An aspartate in an exposed loop marked the binding site on the target, a protein-tyrosine-phosphatase from Pseudomonadota. The site also held an arginine, a tyrosine, glutamates and a nonpolar patch. All structures and binding effects described here were computed, not measured.

Target sequence: MPLASTRTPMRVLFICTKNRLRSPTAEQVFANWPGVETASAGVNRDADNPVSPELLEWAELILVMESRHRRKLAEKFRRQLGNKPIYSLNIPDDYAYMDPALVHVLQQRVPPYLSR

Starting minibinder, 65 residues: QLELPEEFRDPETFAAAMRRYRRENGHGARRFLYELFGGFEAFQRAKRENPDFFREVNLLVLLED

Predicted structure:
Amino acid sequence: MPLASTRTPMRVLFICTKNRLRSPTAEQVFANWPGVETASAGVNRDADNPVSPELLEWAELILVMESRHRRKLAEKFRRQLGNKPIYSLNIPDDYAYMDPALVHVLQQRVPPYLSR
Amino acid sequence: QLELPEEFRDPETFAAAMRRYRRENGHGARRFLYELFGGFEAFQRAKRENPDFFREVNLLVLLED
């Protein structure tokens, strides 16, 4: 087993539309991943945790559930995003919080981004 | 180390407060956490120090339709 980095954890922000189902599930699933700290937000104003400049400044990697989320972030927060990496996981809005099927998809698609 | 207000040291009581906030405001239940702890960074510290507590709170809040 390779040693995890001894540096500060990589700050990962998961984003979906309302921050009720997909992004809080991702935040929880990877909460204990070695070398990572997680948070989640939503692109809509009525999200449980709406995206803010503070969250974007905190984030070092942004993982959105759909490509339209990335486009909305770019429209509203261009300057705060700078060159931060933003990737879409392409996970549709079909899951309840902590749905085992959603957990499985997240465990397949998220880890490749966390090793770097 | 985190000290929670006494009425919020139980996950069920805390989740009830978050659900009430959402009912009264229509959204923002997770934003309520930042207000309670004094900001995003303070809340992130509380999560690191109390992971099981906040896992249970999220289950109670987010599994409700």

That aspartate, target D48, met binder R22, G28 and R30. The binder's third helix lay against target E27, E37, L55 and W58, and its fourth reached target R20, P24, Q28 and Y97. Every mutation was made in the binder, each time on the best design so far.

## R31→I/Q44→M

Binder R31, in helix 2, only grazed target D48, N49 and P50, while Q44, in helix 3, hydrogen-bonded to target E37 and the T38 backbone. Introducing these mutations decreased predicted affinity. I31 rested against target P50, and M44 against target E37 and W58. Methionine's inability to replace glutamine's hydrogen bonds may explain the loss.

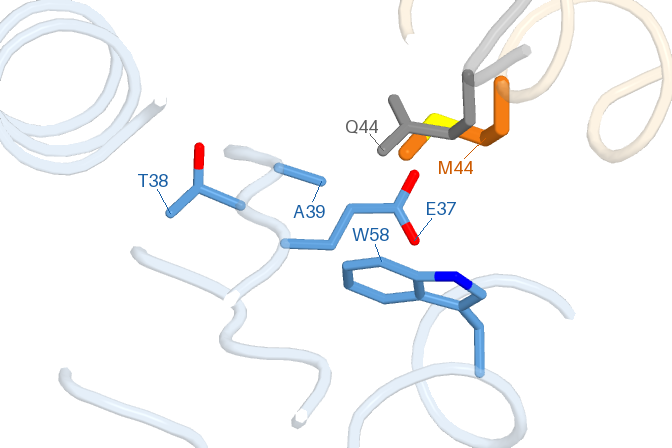
Q44→M beside target E37, T38 and W58, with the old side chain gray, the new one orange and target residues blue. In every panel, a dashed line is a polar contact in that particular model; the text follows the consensus of the predictions, so the two can differ.

## A29→K/L62→G

Binder A29, in helix 2, brushed target D48, and L62, in helix 4, packed against target R20, P24 and Y97. After the mutations, the binder showed a large loss in predicted affinity. It could not be placed reliably. Glycine may have removed useful packing, or lysine may have crowded the target loop.

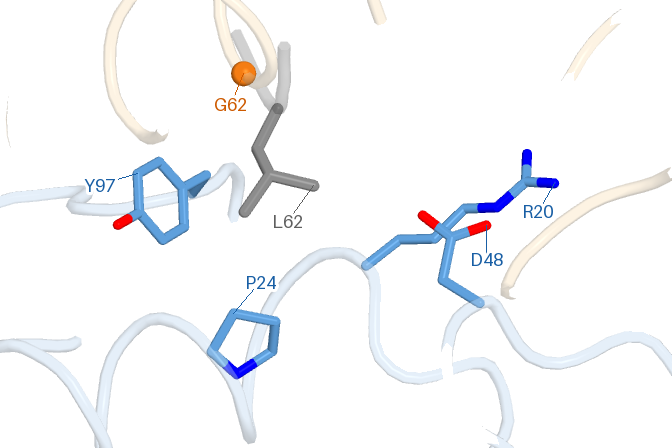
L62→G laid onto the earlier pose, near target R20, P24 and Y97.

## H27→R/R55→A

Binder H27, in the loop before helix 2, touched target D46, and R55, in helix 4, touched target Q28. The starting design remained the better predicted binder. The pose shifted, and A55 made a backbone hydrogen bond to target N32. R27 took over binder R22's salt bridge to target D48 but sat near target R20, so the added charge probably gained little.

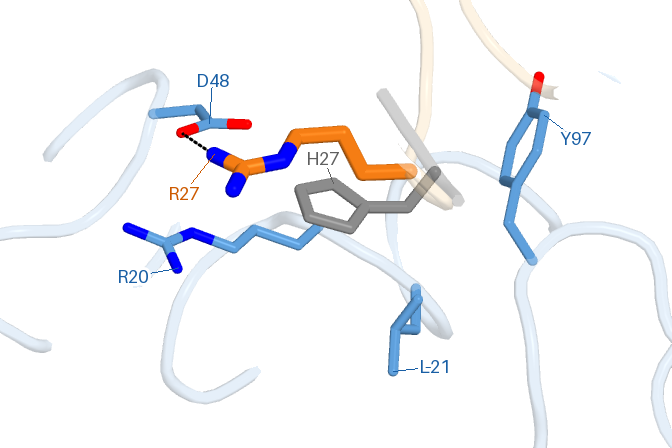
H27→R near target R20 and D48, with the old binder laid onto the new pose.

## F37→I/L62→Y

Binder F37, in helix 2, had no persistent target contact, whereas L62 lay against target R20, P24 and Y97. Modelled binding improved, and this mutant became the best design so far. Y62 packed against target R20 and Y97 and hydrogen-bonded to the R20 backbone, while I37 stayed off the interface. Tyrosine's ring and hydroxyl plausibly suited this partly polar surface, although neither mutation was tested alone.

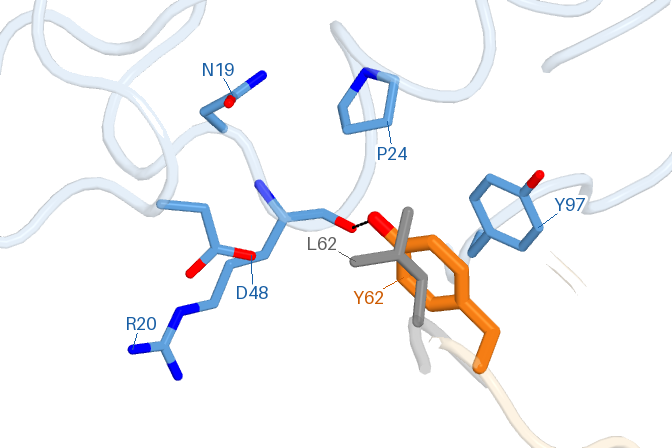
L62→Y among target R20, P24, D48 and Y97.

## F40→Y/R55→A

Binder F40, in helix 3, sat on target A39, L55 and W58, and R55 now only skimmed target Q28. With these mutations, predicted binding ranked far below the best design so far. Y40 kept target L55 and W58 but lost A39, and A55 still skimmed target Q28. A hydroxyl may have been poorly accommodated in this nonpolar patch.

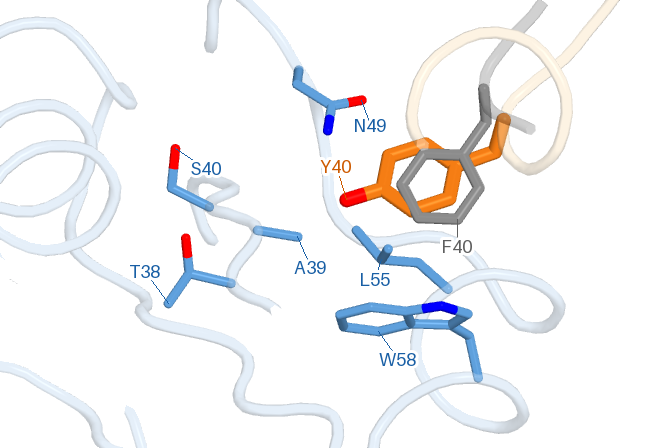
F40→Y beside target A39, L55 and W58.

## F54→Y/R55→E

In helix 4, binder F54 leaned on target E27 and Q28, with R55 just reaching the latter. Introducing the pair greatly decreased predicted affinity. Y54 added a hydrogen bond to target E27 and contact with target A31, while E55 disengaged. The contacts explained little, though a new negative charge near target E27 could have been unfavorable.

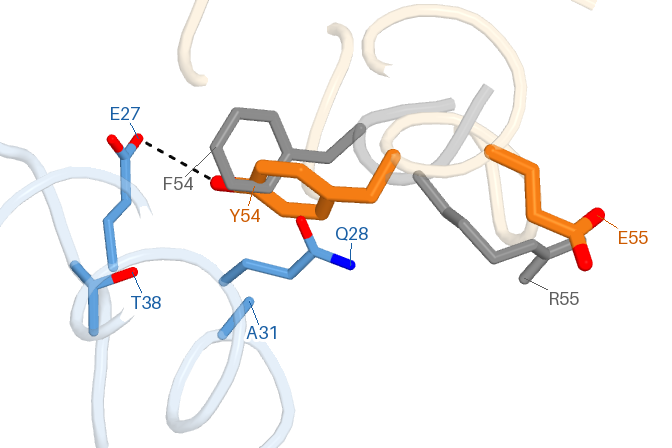
F54→Y/R55→E near target E27, Q28 and A31.

## R20→A/H27→S

The binder's own R20, in helix 1, lacked a stable target contact, while H27 hydrogen-bonded to the target R45 backbone and touched target P50. After the mutations, computed affinity fell. S27 touched target D46 instead, A20 remained unengaged, and binder F54 lost its packing. These changes did not reveal which mutation was responsible.

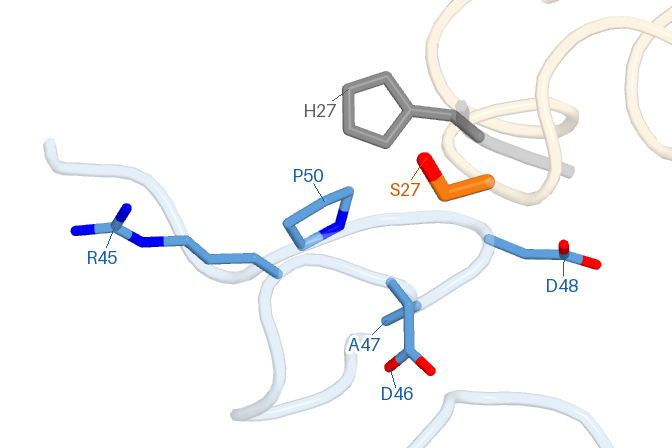
H27→S beside target R45, D46 and P50.

## R31→K/K47→S

Binder R31 hydrogen-bonded to target D48 and N49 and touched P50. Binder K47, in helix 3, formed a salt bridge with target E27 and a hydrogen bond to the T38 backbone. The best design so far remained much the stronger predicted binder. K31 retained only the backbone bond to target D48, and S47 lost both interactions, probably because serine was too short and uncharged.

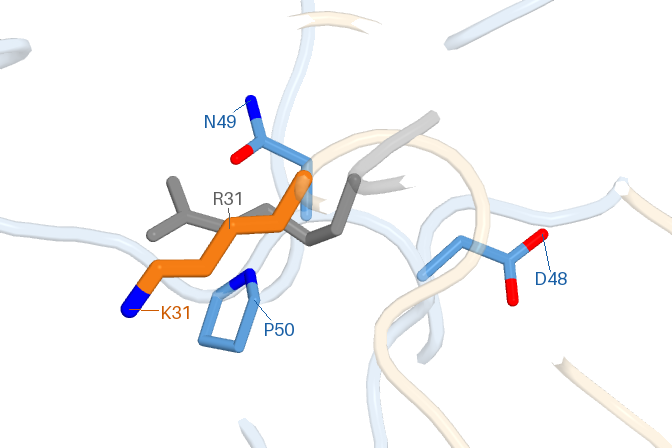
R31→K beside target D48, N49 and P50.

## F53→Y/Y62→L

Binder F53, in helix 4, lay off the interface, while Y62 engaged target R20 and Y97. Modelled binding was compromised. Y53 found no partner, and L62 touched target P24 and Y97 without the hydrogen bond to R20. This was consistent with a preference for tyrosine at position 62, though Y53 could have contributed.

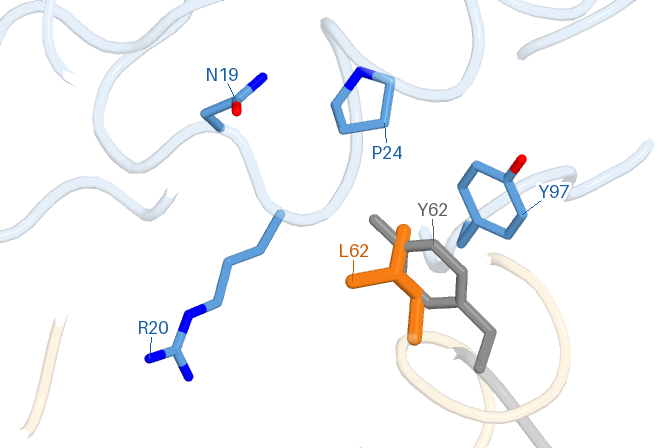
Y62→L near target R20, P24 and Y97.

## R30→L/K47→R/Y62→L

Binder R30, in helix 2, and K47 both paired with target E27. R30 also lay along target D48 and N49, and Y62 against target R20 and Y97. This mutant ranked far below the best design so far in predicted binding. No dependable pose emerged. Leucine could not have kept R30's salt bridge, but any of the three mutations may have mattered.

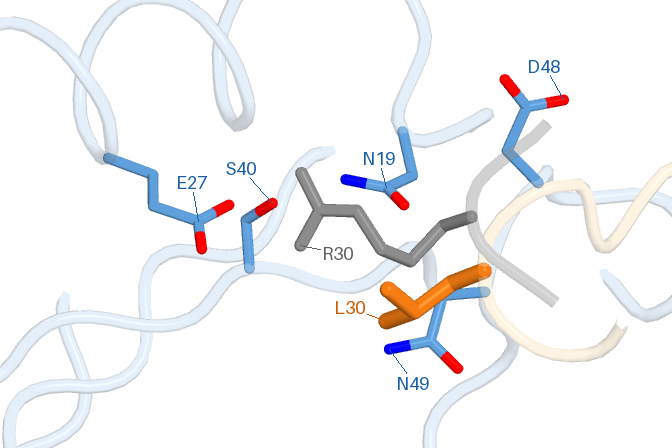
R30→L laid onto the earlier pose, near target E27, D48 and N49.

## F40→G/Y62→M

Binder F40 covered target A39, L55 and W58, and Y62 met target R20 and Y97. Introducing these mutations sharply decreased predicted affinity. The binder's placement became uncertain, plausibly because aromatic packing was removed from two separate patches at once. Glycine may also have destabilized helix 3.

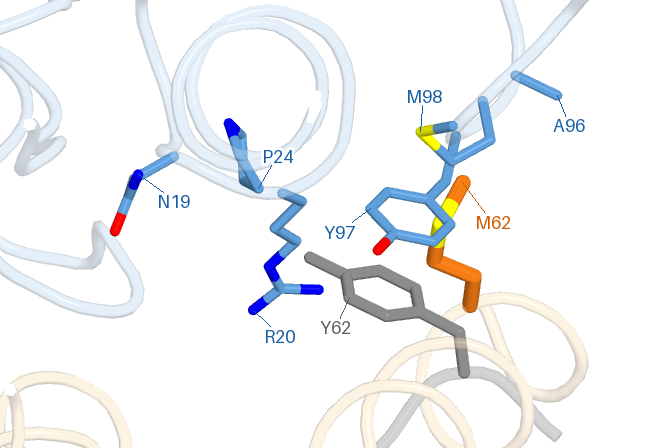
Y62→M laid onto the earlier pose, near target R20, P24 and Y97.

## A29→N/Q44→K

Binder A29 lightly touched target D48, and Q44 bonded to target E37 and the T38 backbone. After the mutations, the binder showed a large loss in computed affinity. It had no well-defined pose, although lysine could in principle pair with target E37. Extra bulk at position 29 or the loss of glutamine's amide were possible causes.

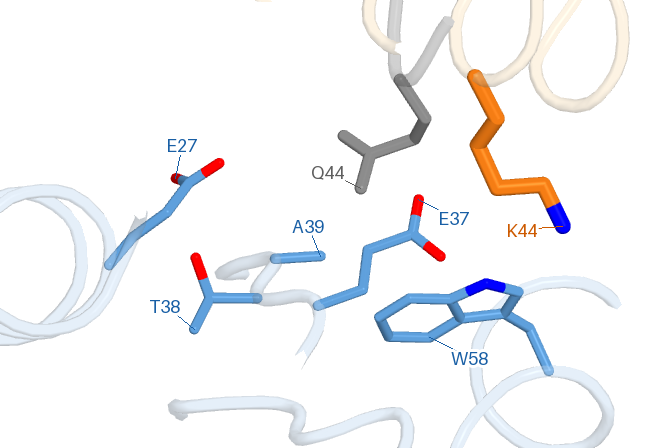
Q44→K near target E37, T38 and W58.

## R22→G/K47→L/R55→L

Binder R22, in helix 1, paired with target D48 despite lying near target R20. K47 held target E27 and T38, and R55 grazed target Q28. The best design so far remained by far the better predicted binder. G22 lost contact, L47 and L55 rested on target E27 and Q28 respectively, and binder Q44 lost its hydrogen bonds. Nonpolar packing apparently could not replace the salt bridges.

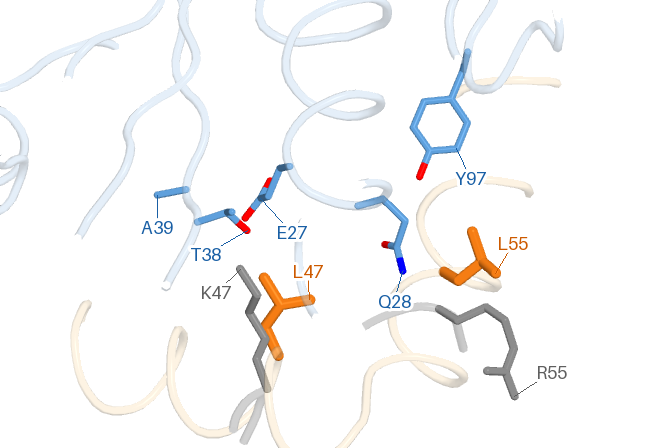
K47→L/R55→L near target E27, Q28 and T38.

## H27→S/R31→P/D65→Q

Binder H27 contacted target R45 and P50, R31 contacted target D48, N49 and P50, and the terminal D65 had no lasting partner. Modelled binding improved, and all three mutations were carried forward. S27 touched target D46, P31 packed against target N49 and P50, and Q65 hydrogen-bonded to the target R20 backbone. Binder G28 and A29 gained backbone bonds to target A47 and D48.

Proline may have stiffened the start of helix 2, favoring this pairing. However, the same bonds had appeared with R20→A/H27→S, so they alone did not explain the gain.

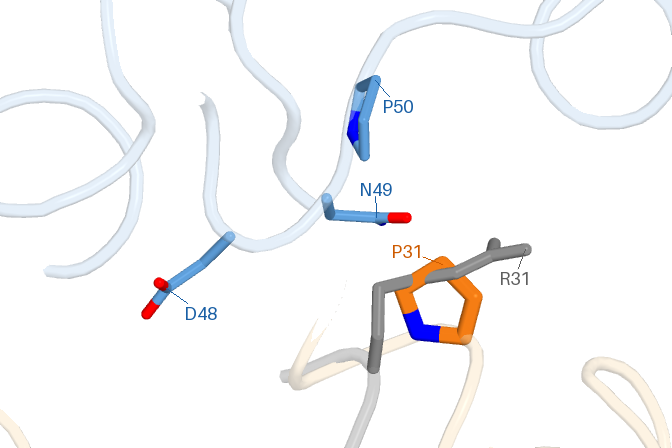
R31→P beside target D48, N49 and P50.

## F14→L/D52→A

Neither binder F14, in helix 1, nor D52, in helix 4, consistently touched the target. With these mutations, predicted binding ranked above the best design so far, and both were kept. The new residues also stayed off the interface, while binder S27 gained a hydrogen bond to the target R45 backbone and binder R30 lost one to target S40. The contacts left the improvement unexplained.

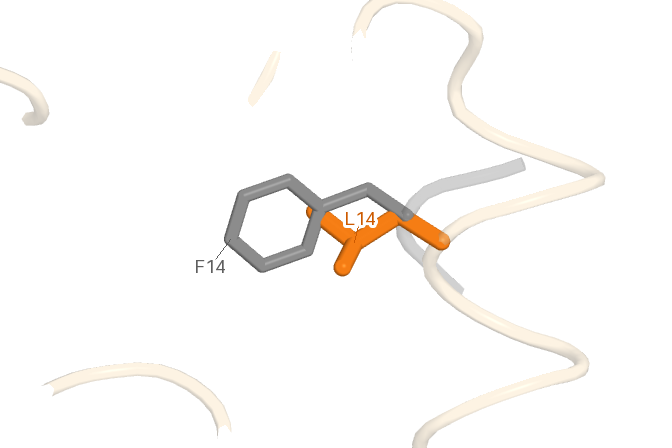
F14→L, with no target residue close enough to be drawn.

## R22→D/R30→H

Binder R22 and R30 formed salt bridges with target D48 and E27, respectively. Introducing these mutations greatly decreased predicted affinity. The pose shifted, leaving D22 against target Y97 and H30 hydrogen-bonded to target N19 and S40. Both salt bridges disappeared, suggesting that this acidic region favored long, positive side chains.

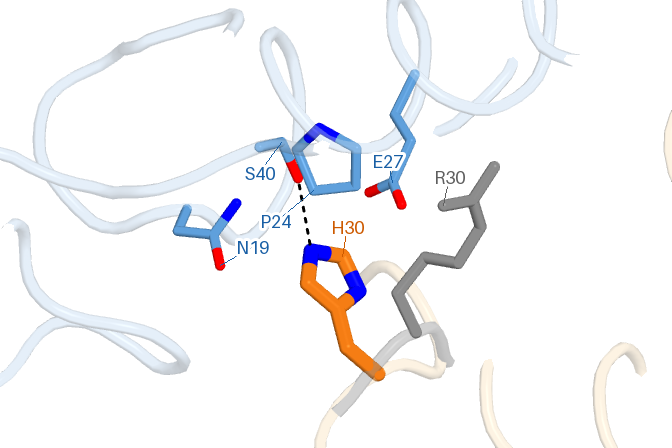
R30→H near target N19, E27 and S40, with the old binder laid onto the new pose.

## S27→W/G28→K/K47→L

Binder S27 contacted target R45 and D46, G28 paired with the backbone of target A47 and D48, and K47 held target E27 and T38. After the mutations, predicted affinity dropped steeply. W27 touched target R20 and D46, K28 touched target P50 without the backbone bonds, and L47 lay against target E27 and A31. Bulky residues may have disrupted the loop pairing, compounding the lost salt bridge.

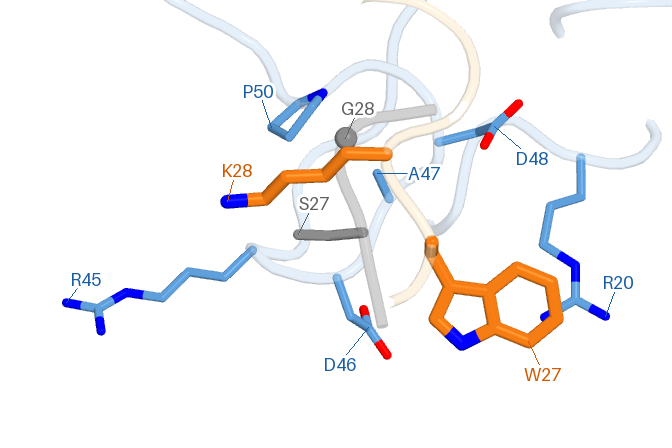
S27→W/G28→K near target R20, D46, D48 and P50.

## The resulting design

The best design overall carried F14→L/H27→S/R31→P/F37→I/D52→A/L62→Y/D65→Q. It was predicted to bind far better than the start, with a confidently modelled interface.

Final sequence: QLELPEEFRDPETLAAAMRRYRRENGSGARPFLYELIGGFEAFQRAKRENPAFFREVNLLVYLEQ

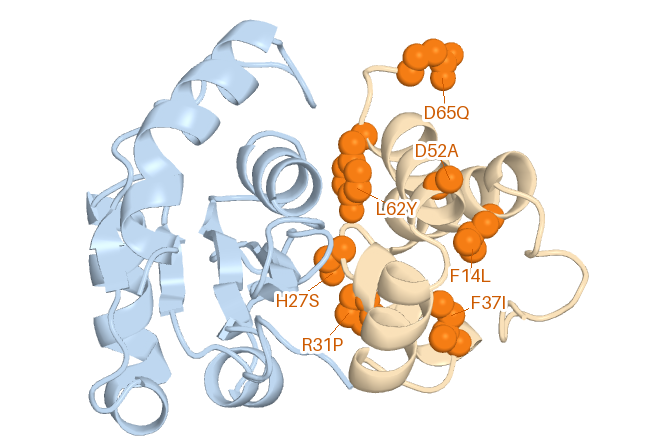
The whole final complex, with the target pale blue, the binder pale orange and side chains that differ from the start as orange spheres.

Because mutations always came in groups, preferences at single positions remained inferences. The predictions favored long, positive side chains facing the target's acids: binder R22 at target D48, and binder R30 and K47 at target E27. Binder Q44 and the untested R48 engaged target E37.

They also favored aromatic packing at two patches. Binder F40 covered target A39, L55 and W58, while binder Y62 lay against target R20, P24 and Y97 and ultimately hydrogen-bonded to target D48. Small residues at binder positions 27 to 29, with proline at 31, suited close backbone pairing with the target's aspartate loop.

The predictions argued against enlarging those small residues, trading salt bridges for nonpolar contacts, removing either aromatic ring, or adding a hydroxyl at position 40. Every mutant that replaced binder Q44 or R55 also had weaker predicted binding, which favored keeping both.